The target is a bacterial PilT protein domain-containing protein: MGRTEQPRLVHLDTHVVIWLYEGRDEQFSPAARAYIERGPCCISPMVRLELQYLYEVGRNDLDAETVLTALRQIMDLGIARADFDAVVQSALLLTWTRDAFDRLIAANAQHDGALLVTRDQRIREHFAGAVW

The starting binder is an antibody Fv, numbered sequentially along each chain: VH: EVQLQESGPSLVKPSQTLSLTCSVTGDSVTNMNLSWIRKFPGNKLEYMGYINVDGLPYYHPSLKSRISITRDTSKNQYYLQLNSVTTEDTATYYCASNQQVVWGAGTTVTVSS VL: DIVLTQSPATLSVTPGDSVSLSCRASQSVGRALHWYQQKSHESPRLLIKYASESLSGIPSRFSGSGSGTDFTLSINSVETEDFGMYFCQQLFLFPPTFGGGTKLEIK

A model of the two together, with the target as the first chain:
């Protein structure tokens, strides 16, 4: 049987979401672009929180809801629905990072059995599901 | 207090390149998203583009083929370059910070032969 | 590009009047709309962000309302320093765009 496997769920980290919103195609490797185009794509709720944090500290000009609303006009993007305590329990084992956003985002992708599209070198070095 | 100040020529000939500098004091250019905005005769405002905290520029699509926004972190400055200007580029040019909270005073550039 | 239409083009008022300035977007911009004031010989000043968020240093007589496509800037009891141009700006989709402006002038 020459059947292809079902596409694996693809989580996006916060910078990937920002670059997709901004139309920065040049930021993506060919592989990252291919994973995003095949989908299905989603984000951890922690990505929503990080977008808001970046807005509040002045690194992003737009708040989380504006970015996500606009991005959903141009792509199908889900929000991960895993139980939050279960994701946190998975995060307890990711001791290679102290950044709570990165840790919970990676843990959410791991809990969902998903790939995580990220350019972050530390995540790529330590999380087998990380792709770029 | 963050302050922005534009500098550059007030007169540029058609087909030449317009080059402007924005000098930033009170904070680092690496801590802000920094934009260029122009106001045409007749009070029309146009967002030209910006450079983000990581040094990545974004440009208005109509200008993308001839605009460049760059920065020099050691001088705490960022720059506008607009190639192949025409009389339609005559405007007052402003630099501005995050969410356009702080604006420079503006510099008027006339494109004329 | 998202087009913003401001009305009226000119509004003549007496100090002490209360006024409303309109901005209409060609498509929904959610709440991602800012209001600016520009007086003669000055740079623009941000008055209201995200349709209705107040800013430090802006008099409380300025307020904003609306979402989606229809937005209003209100000035309660206009003061003599309020005369000048008022612009709306959307930031929902790149490129950000500005309205054509409303001139507030003394009657």
């Amino acid at each position: 049987m020459g059947r292809t496997e079902q596409p694996r769920l693809v989580h996006l980290d916060t910078h990937v979401v920002i670059w997709l919103y901004e139309g920065r195609d040049e930021q993506f490797s060919p592989a990252a672009r291919a994973y995003i185009e095949r989908g299905p794509c989603c984000i951890s709720p922690m990505v929503r929180l990080e977008l808001q944090y970046l807005y509040e500290v002045g690194r992003n000009d737009l708040d989380a809801e504006t970015v996500l609303t606009a991005l959903r006009q141009i792509m199908d993007l889900g929000i991960a629905r895993a139980d939050f305590d279960a994701v946190v329990q998975s995060a307890l084992l990711l001791t290679w990072t102290r950044d709570a956003f990165d840790r919970l985002i990676a843990a959410n992708a791991q809990h969902d059995g998903a790939l995580l599209v990220t350019r972050d070198q530390r995540i790529r070095e330590h999380f087998a599901g990380a792709v770029w | 207090e963050v302050q922005l100040q534009e500098s550059g020529p007030s007169l540029v000939k058609p087909s030449q390149t317009l080059s402007l500098t924005c000098s930033v004091t009170g904070d680092s250019v690496t801590n802000m998203n920094l934009s260029w905005i122009r106001k045409f005769p007749g009070n029309k405002l146009e967002y030209m583009g910006y450079i983000n905290v990581d040094g990545l520029p974004y440009y208005h699509p109509s200008l993308k083929s001839r605009i460049s926004i760059t920065r020099d972190t050691s001088k705490n400055q960022y720059y506008l370059q607009l190639n192949s200007v025409t009389t339609e580029d005559t405007a007052t040019y402003y630099c501005a910070s995050n969410q356009q909270v702080v604006w420079g005073a503006g510099t008027t550039v006339t494109v004329s032969s | 590009d998202i087009v913003l239409t401001q009305s009226p083009a000119t509004l003549s008022v007496t100090p002490g009047d209360s006024v409303s300035l309109s901005c209409r977007a060609s498509q929904s911009v959610g709440r991602a709309l800012h209001w600016y004031q520009q007086k003669s010989h000055e740079s623009p000043r941000l008055l209201i962000k995200y349709a209705s968020e107040s800013l430090s240093g802006i008099p409380s007589r300025f307020s904003g309302s609306g979402s989606g496509t229809d937005f209003t800037l209100s000035i309660n009891s206009v003061e003599t320093e309020d005369f000048g141009m008022y612009f709306c700006q959307q930031l929902f989709l790149f490129p950000p765009t500005f309205g054509g402006g409303t001139k507030l002038e003394i009657k």

All the structures and binding effects here come from computation, not measurement.

With heavy Asn98Gln/light Gln27His present, the binder's hold on the target is predicted to loosen sharply. Heavy Asn98, in CDR-H3, hydrogen-bonds to the backbone of target Gly58, while light Gln27 only grazes target Gln73. A longer amide may overshoot that backbone, but the variant cannot be placed reliably, and either replacement could be responsible.

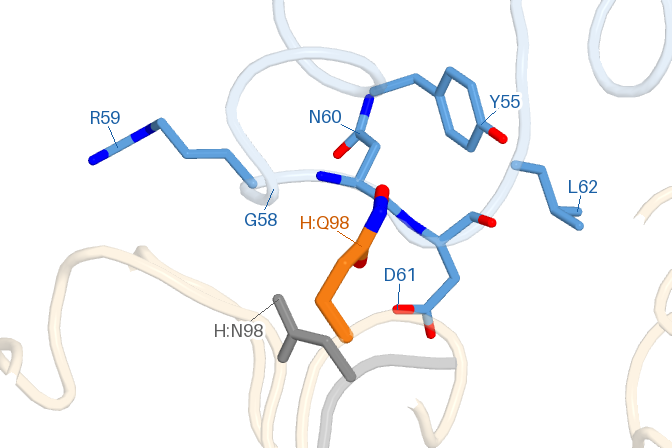
Heavy Asn98Gln near target Gly58 and Arg59, with the old side chain gray, the new one orange and target residues blue. The close-ups each come from a single predicted structure, whose polar contacts are dashed; some don't hold up in repeat predictions, and the text doesn't count them.

As far as predicted binding goes, heavy Gln99Leu/light Phe92Tyr is highly detrimental. In the starting design, heavy Gln99 rests against target Tyr55 and Asp61, and light Phe92, in CDR-L3, lies along a target helix from Thr66 to Gln73. One position loses polarity and the other gains it, but no dependable structure emerges to show which matters.

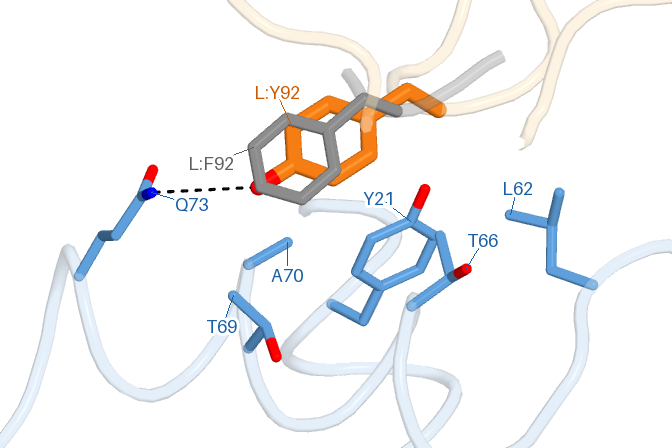
Light Phe92Tyr beside target Thr66, Thr69, Ala70 and Gln73.

The computed outcome of heavy Tyr58Glu/heavy Asn98Val/light Tyr50Ser is a much less stable complex. Gone are the heavy-chain ring against target Glu22 and Arg24, the amide bonded to target Gly58, and the light-chain ring against target Tyr55 and Asp63. The new arrangement is uncertain, though so much lost packing is a plausible cause.

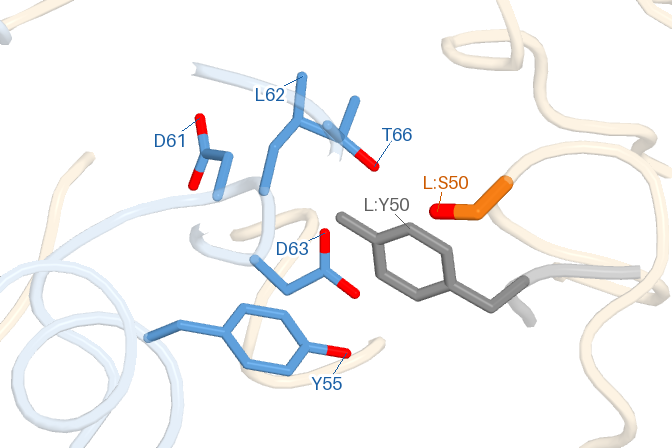
Light Tyr50Ser beside target Tyr55 and Asp63.

In the light Ala32Val/Tyr50Arg/Leu93Tyr variant, predicted recognition is far poorer than in the starting design. Light Ala32 and Leu93 originally just brush the target, so larger residues might crowd it, and arginine swaps the flat ring at light 50 for a flexible, charged chain. With no trustworthy pose, these remain guesses.

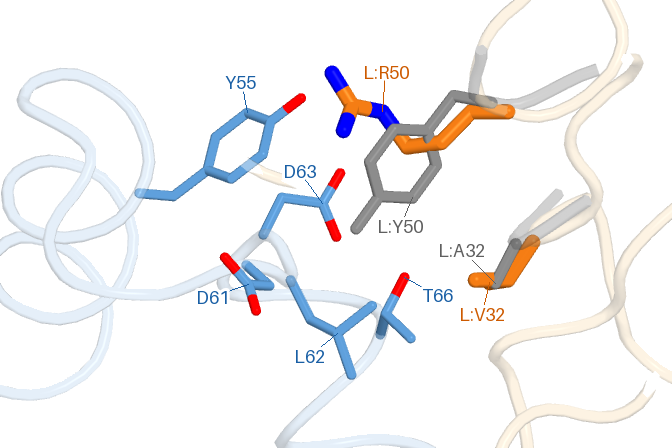
Light Tyr50Arg/Ala32Val laid onto the earlier design's pose, near target Tyr55, Asp63 and Thr66.

Provided light Phe94Leu is present, the binder's hold is expected to tighten greatly. Phenylalanine at this CDR-L3 position makes no lasting contact, whereas leucine settles against target Tyr21 and Glu22. The smaller, branched side chain seems to fit this helix better, even though heavy Asn98 loses its hydrogen bond to target Gly58. This becomes the working design.

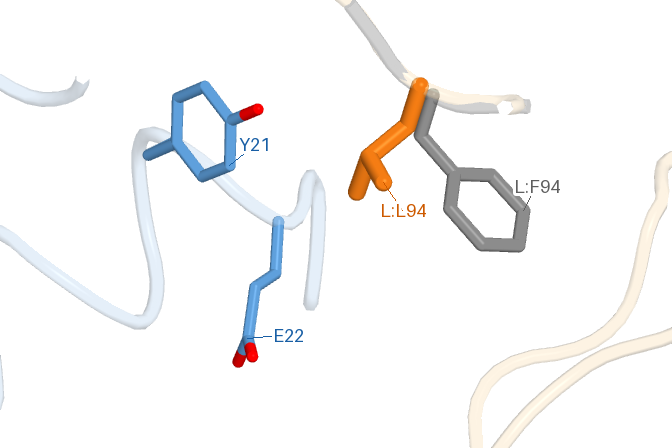
Light Phe94Leu beside target Tyr21 and Glu22.

For modelled binding, light Tyr50Leu/Leu94Asn is strongly detrimental. Leucine at light 50, in CDR-L2, still meets target Tyr55 and Asp63 but has no hydroxyl to bond to the Asp63 backbone. Polar light Asn94 gives up leucine's packing and only skims target Glu22. A new hydrogen bond from light Glu53 to target Tyr55 does not compensate.

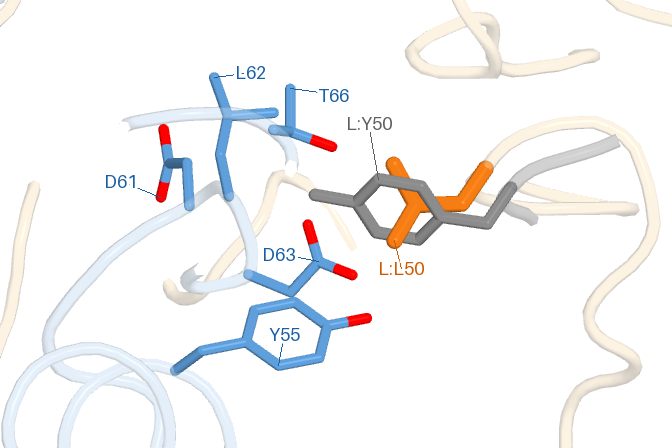
Light Tyr50Leu beside target Tyr55 and Asp63.

Heavy Asn33Tyr/heavy Asp54Glu/light Leu91Lys is predicted to stabilize the complex. Heavy Tyr33, in CDR-H1, stays against target Asp61 but loses asparagine's hydrogen bonds to that residue and the target Arg59 backbone. Heavy Asp54 hardly reached the target, while the longer glutamate lies against target Trp19 and hydrogen-bonds to it. Light 91 trades nonpolar contact with target Leu62 for a salt bridge to Asp61, and heavy Asn52 gains a hydrogen bond to target Glu22. The credit cannot be divided, and all three replacements join the working design.

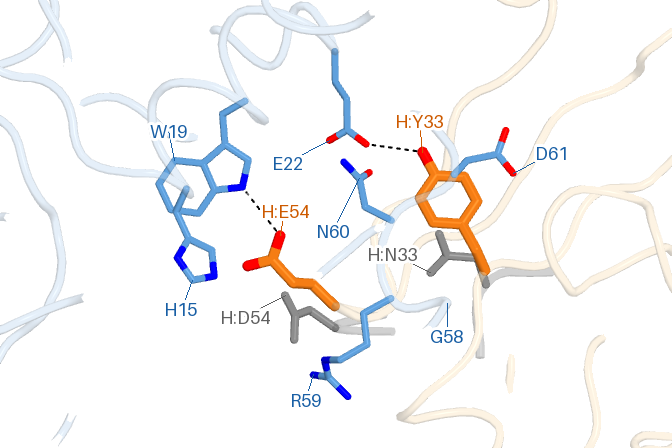
Heavy Asn33Tyr/Asp54Glu among target Trp19, Glu22, Arg59 and Asp61.

In the heavy Tyr50Phe/Gln99Lys variant, computed recognition improves over the working design. Without its hydroxyl, heavy 50 packs against target Glu22 instead of hydrogen-bonding to it. Heavy 99 exchanges hydrogen bonds to the backbone of target Tyr55 and Asn60 for one to the Val57 backbone, and leans on Gly58. Heavy Thr30 and Tyr33 also gain contacts with target Arg59, and Tyr33 with target Glu22, suggesting that the interface resettles. Both replacements are kept.

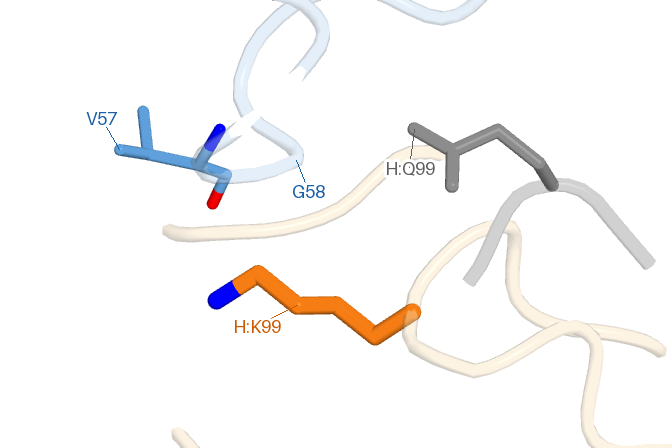
Heavy Gln99Lys near target Val57 and Gly58, with the old binder laid onto the new pose.

With heavy Asn52Ser/heavy Pro57Phe/light Leu94Trp in place, the modelled hold loosens greatly. Heavy Ser52 loses the hydrogen bond to target Glu22, perhaps for lack of reach, and bulky light Trp94 scarcely meets target Tyr21, where leucine packed. Heavy 57 keeps its backbone bond to target Arg24, but heavy Thr30 and Asn31 lose their bonds to target Arg59.

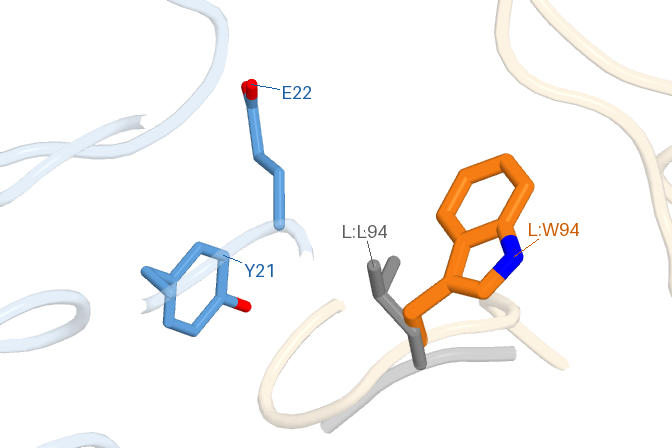
Light Leu94Trp beside target Tyr21 and Glu22.

As far as computed binding goes, heavy Leu56Arg/light Tyr50Phe/light Phe92Tyr is very detrimental. Heavy Arg56 gains a hydrogen bond to target Gln27 but stops packing against Arg24 and brings its positive charge near target Arg119, which probably repels it. Light Phe50 loses the bond to the target Asp63 backbone, and light Lys49 its bond to target Tyr55. Light Tyr92 adds one to target Gln73 without rescuing the variant.

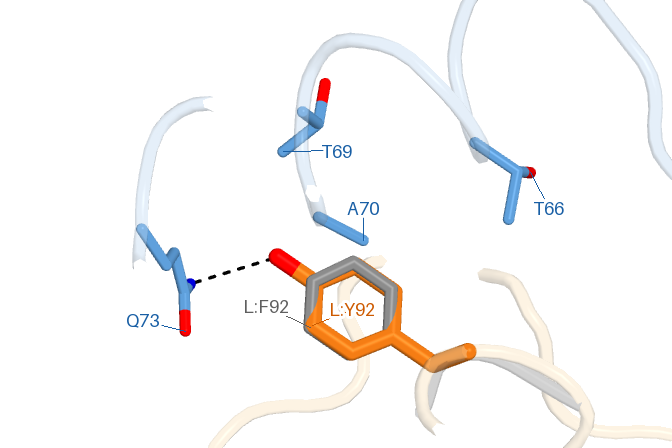
Light Phe92Tyr beside target Thr69, Ala70 and Gln73.

The predicted outcome of heavy Thr30Asn/light Phe92Val is a strongly destabilized complex. Both positions keep their backbone hydrogen bonds, to target Arg59 and Tyr21 respectively. Valine, however, packs only against target Thr66, where the ring covered Thr69, Ala70 and Gln73, and light Leu94 slips off target Tyr21. Lost helix coverage is a likely cause, though it is not tested alone.

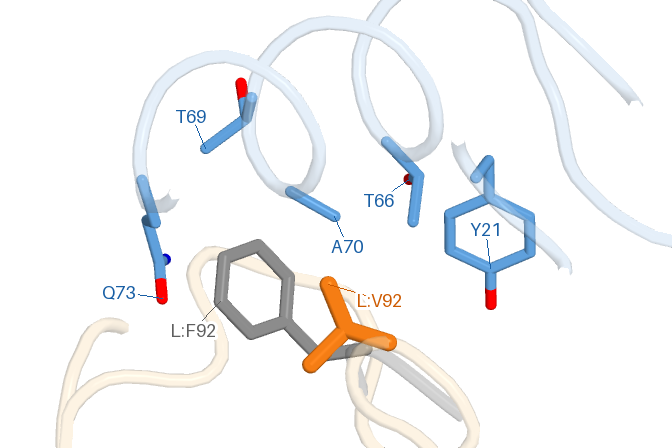
Light Phe92Val among target Tyr21, Thr66, Thr69, Ala70 and Gln73.

In the heavy Asn31Asp/Val53Leu/Tyr58Trp variant, recognition is expected to be poorer than in the working design. Heavy Asp31 turns a hydrogen bond with target Arg59 into a salt bridge, heavy Leu53 packs there as valine did, and heavy 58 stays marginal. Meanwhile, heavy Thr30 loses its bond to that arginine and heavy Tyr33 its packing on target Arg59 and Glu22, which may outweigh the new charge pair.

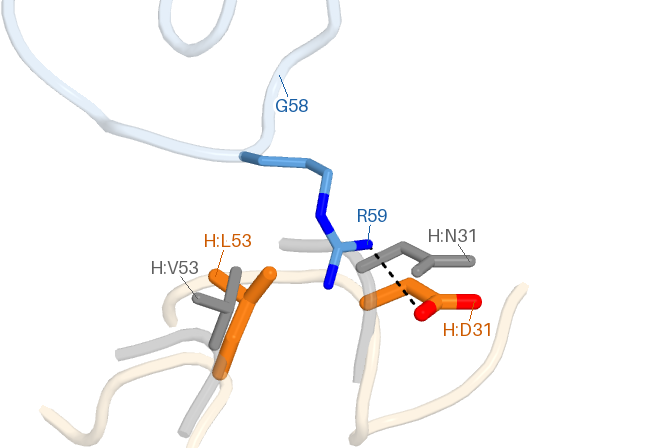
Heavy Asn31Asp/Val53Leu beside target Gly58 and Arg59.

With heavy Leu56Tyr present, the predicted hold stays about the same. Tyrosine preserves this CDR-H2 position's backbone bond to target Arg24 and its packing against Arg24 and Gln27. It adds a hydrogen bond to Gln27, which may merely replace one with water. The working design keeps leucine.

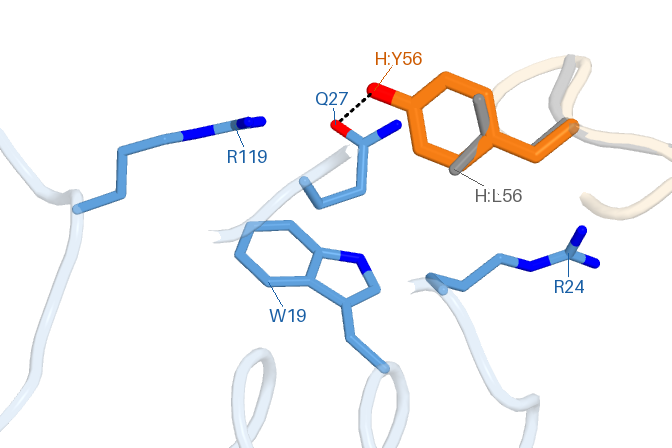
Heavy Leu56Tyr among target Trp19, Arg24, Gln27 and Arg119.

For predicted binding, heavy Asn52Thr is severely detrimental. Asparagine's hydrogen bond to target Glu22 gives way to glancing contact with Glu22 and Arg24. Heavy Tyr33 and Phe50 also stop packing against that glutamate, and heavy Thr30 loses its bond to target Arg59. The amide appears to organize its neighbors in a way that shorter, branched threonine cannot.

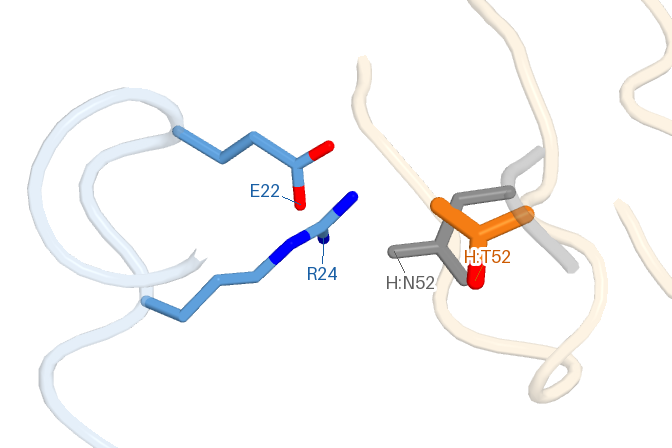
Heavy Asn52Thr beside target Glu22 and Arg24.

Light Leu94Tyr destabilizes the modelled complex. Tyrosine still sits against target Tyr21 and Glu22, so its own contacts do not explain the decline. Neighboring light Leu93 comes away from target Ala70, hinting that the loop shifts to accommodate the ring.

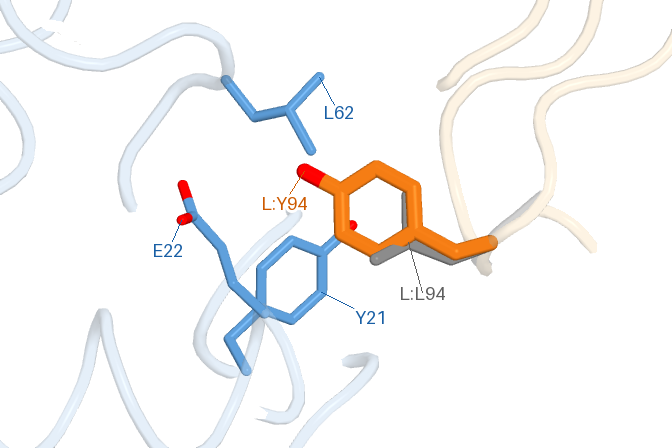
Light Leu94Tyr beside target Tyr21, Glu22 and Leu62.

In the heavy Phe50Val/Glu54Asn/Leu56Ser variant, computed recognition is far poorer than in the working design. All three CDR-H2 side chains shrink, at positions that had met target Glu22, Trp19, Arg24 and Gln27. They may no longer reach, but the variant's placement is too uncertain to tell.

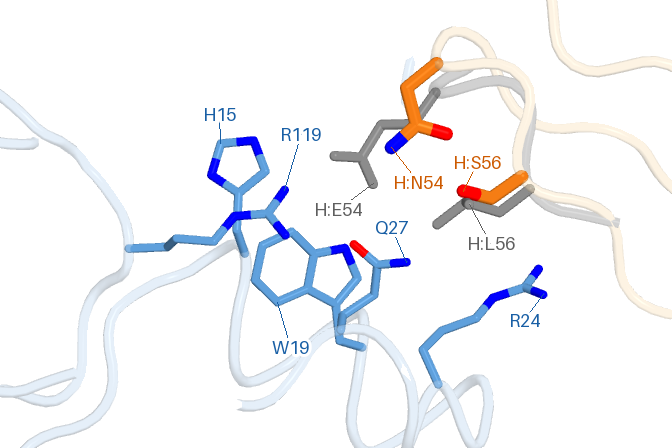
Heavy Leu56Ser/Glu54Asn laid onto the earlier design's pose, near target Trp19, Arg24 and Gln27.

Provided heavy Phe50Asp/light Tyr50Phe/light Phe92Ser is present, the hold is expected to loosen drastically. No reliable complex emerges, but the old contacts suggest reasons: aspartate brings negative charge toward target Glu22, phenylalanine cannot bond to the target Asp63 backbone, and serine is too small to span target Thr69 to Gln73.

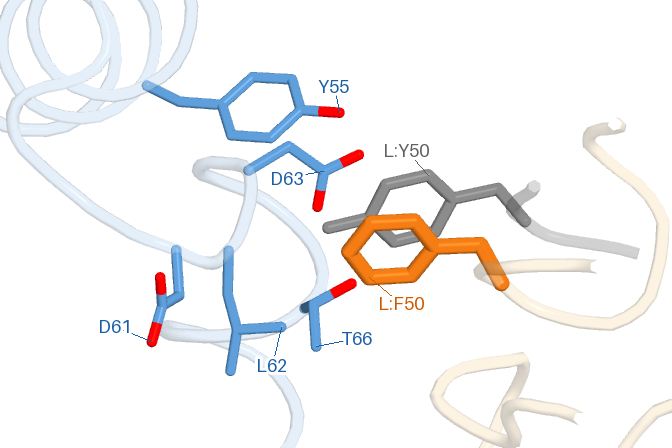
Light Tyr50Phe beside target Tyr55 and Asp63.

The best design overall carries heavy Asn33Tyr/Tyr50Phe/Asp54Glu/Gln99Lys and light Leu91Lys/Phe94Leu. Its interface is modelled with confidence, and it is predicted to bind far better than the start.

Its sequence is: VH: EVQLQESGPSLVKPSQTLSLTCSVTGDSVTNMYLSWIRKFPGNKLEYMGFINVEGLPYYHPSLKSRISITRDTSKNQYYLQLNSVTTEDTATYYCASNKQVVWGAGTTVTVSS VL: DIVLTQSPATLSVTPGDSVSLSCRASQSVGRALHWYQQKSHESPRLLIKYASESLSGIPSRFSGSGSGTDFTLSINSVETEDFGMYFCQQKFLLPPTFGGGTKLEIK

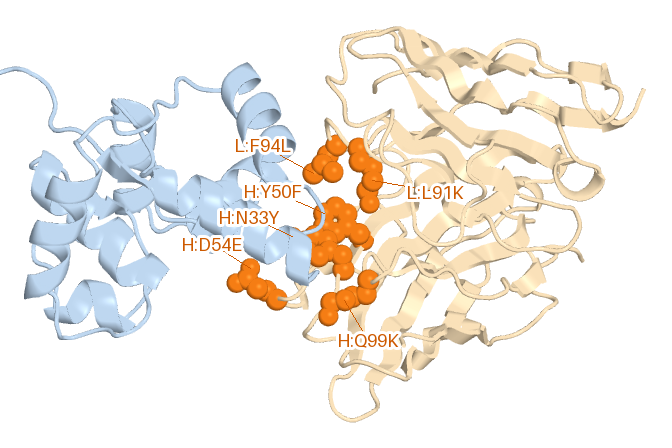
The whole final complex, with the target pale blue, the binder pale orange and side chains that differ from the start as orange spheres.

The predictions favor a binder that closely surrounds target Tyr21 and Glu22. Single replacements give the clearest evidence: leucine at light 94 does better than phenylalanine or tyrosine, and hydrogen-bonding asparagine at heavy 52 does far better than threonine. The rings of heavy Tyr33 and Phe50 complete this patch.

Other preferences are inferred from combined replacements. They point to phenylalanine at light 92 along the helix bearing target Ala70, tyrosine at light 50 to pack and hydrogen-bond at target Asp63, a positive charge at light 91 facing target Asp61, and glutamate at heavy 54 reaching target Trp19. The target stretch from Val57 to Arg59 takes hydrogen bonds from the heavy Thr30 backbone and from polar heavy Asn31, Lys99 and Asn98, whose bond to target Gly58 is back in the final model.

The predictions argue against aromatic rings at light 94, small residues in place of the rings that pack, and like charges near target Glu22 or Arg119. They also give little reason to add a hydrogen bond or salt bridge at the expense of the contacts around it.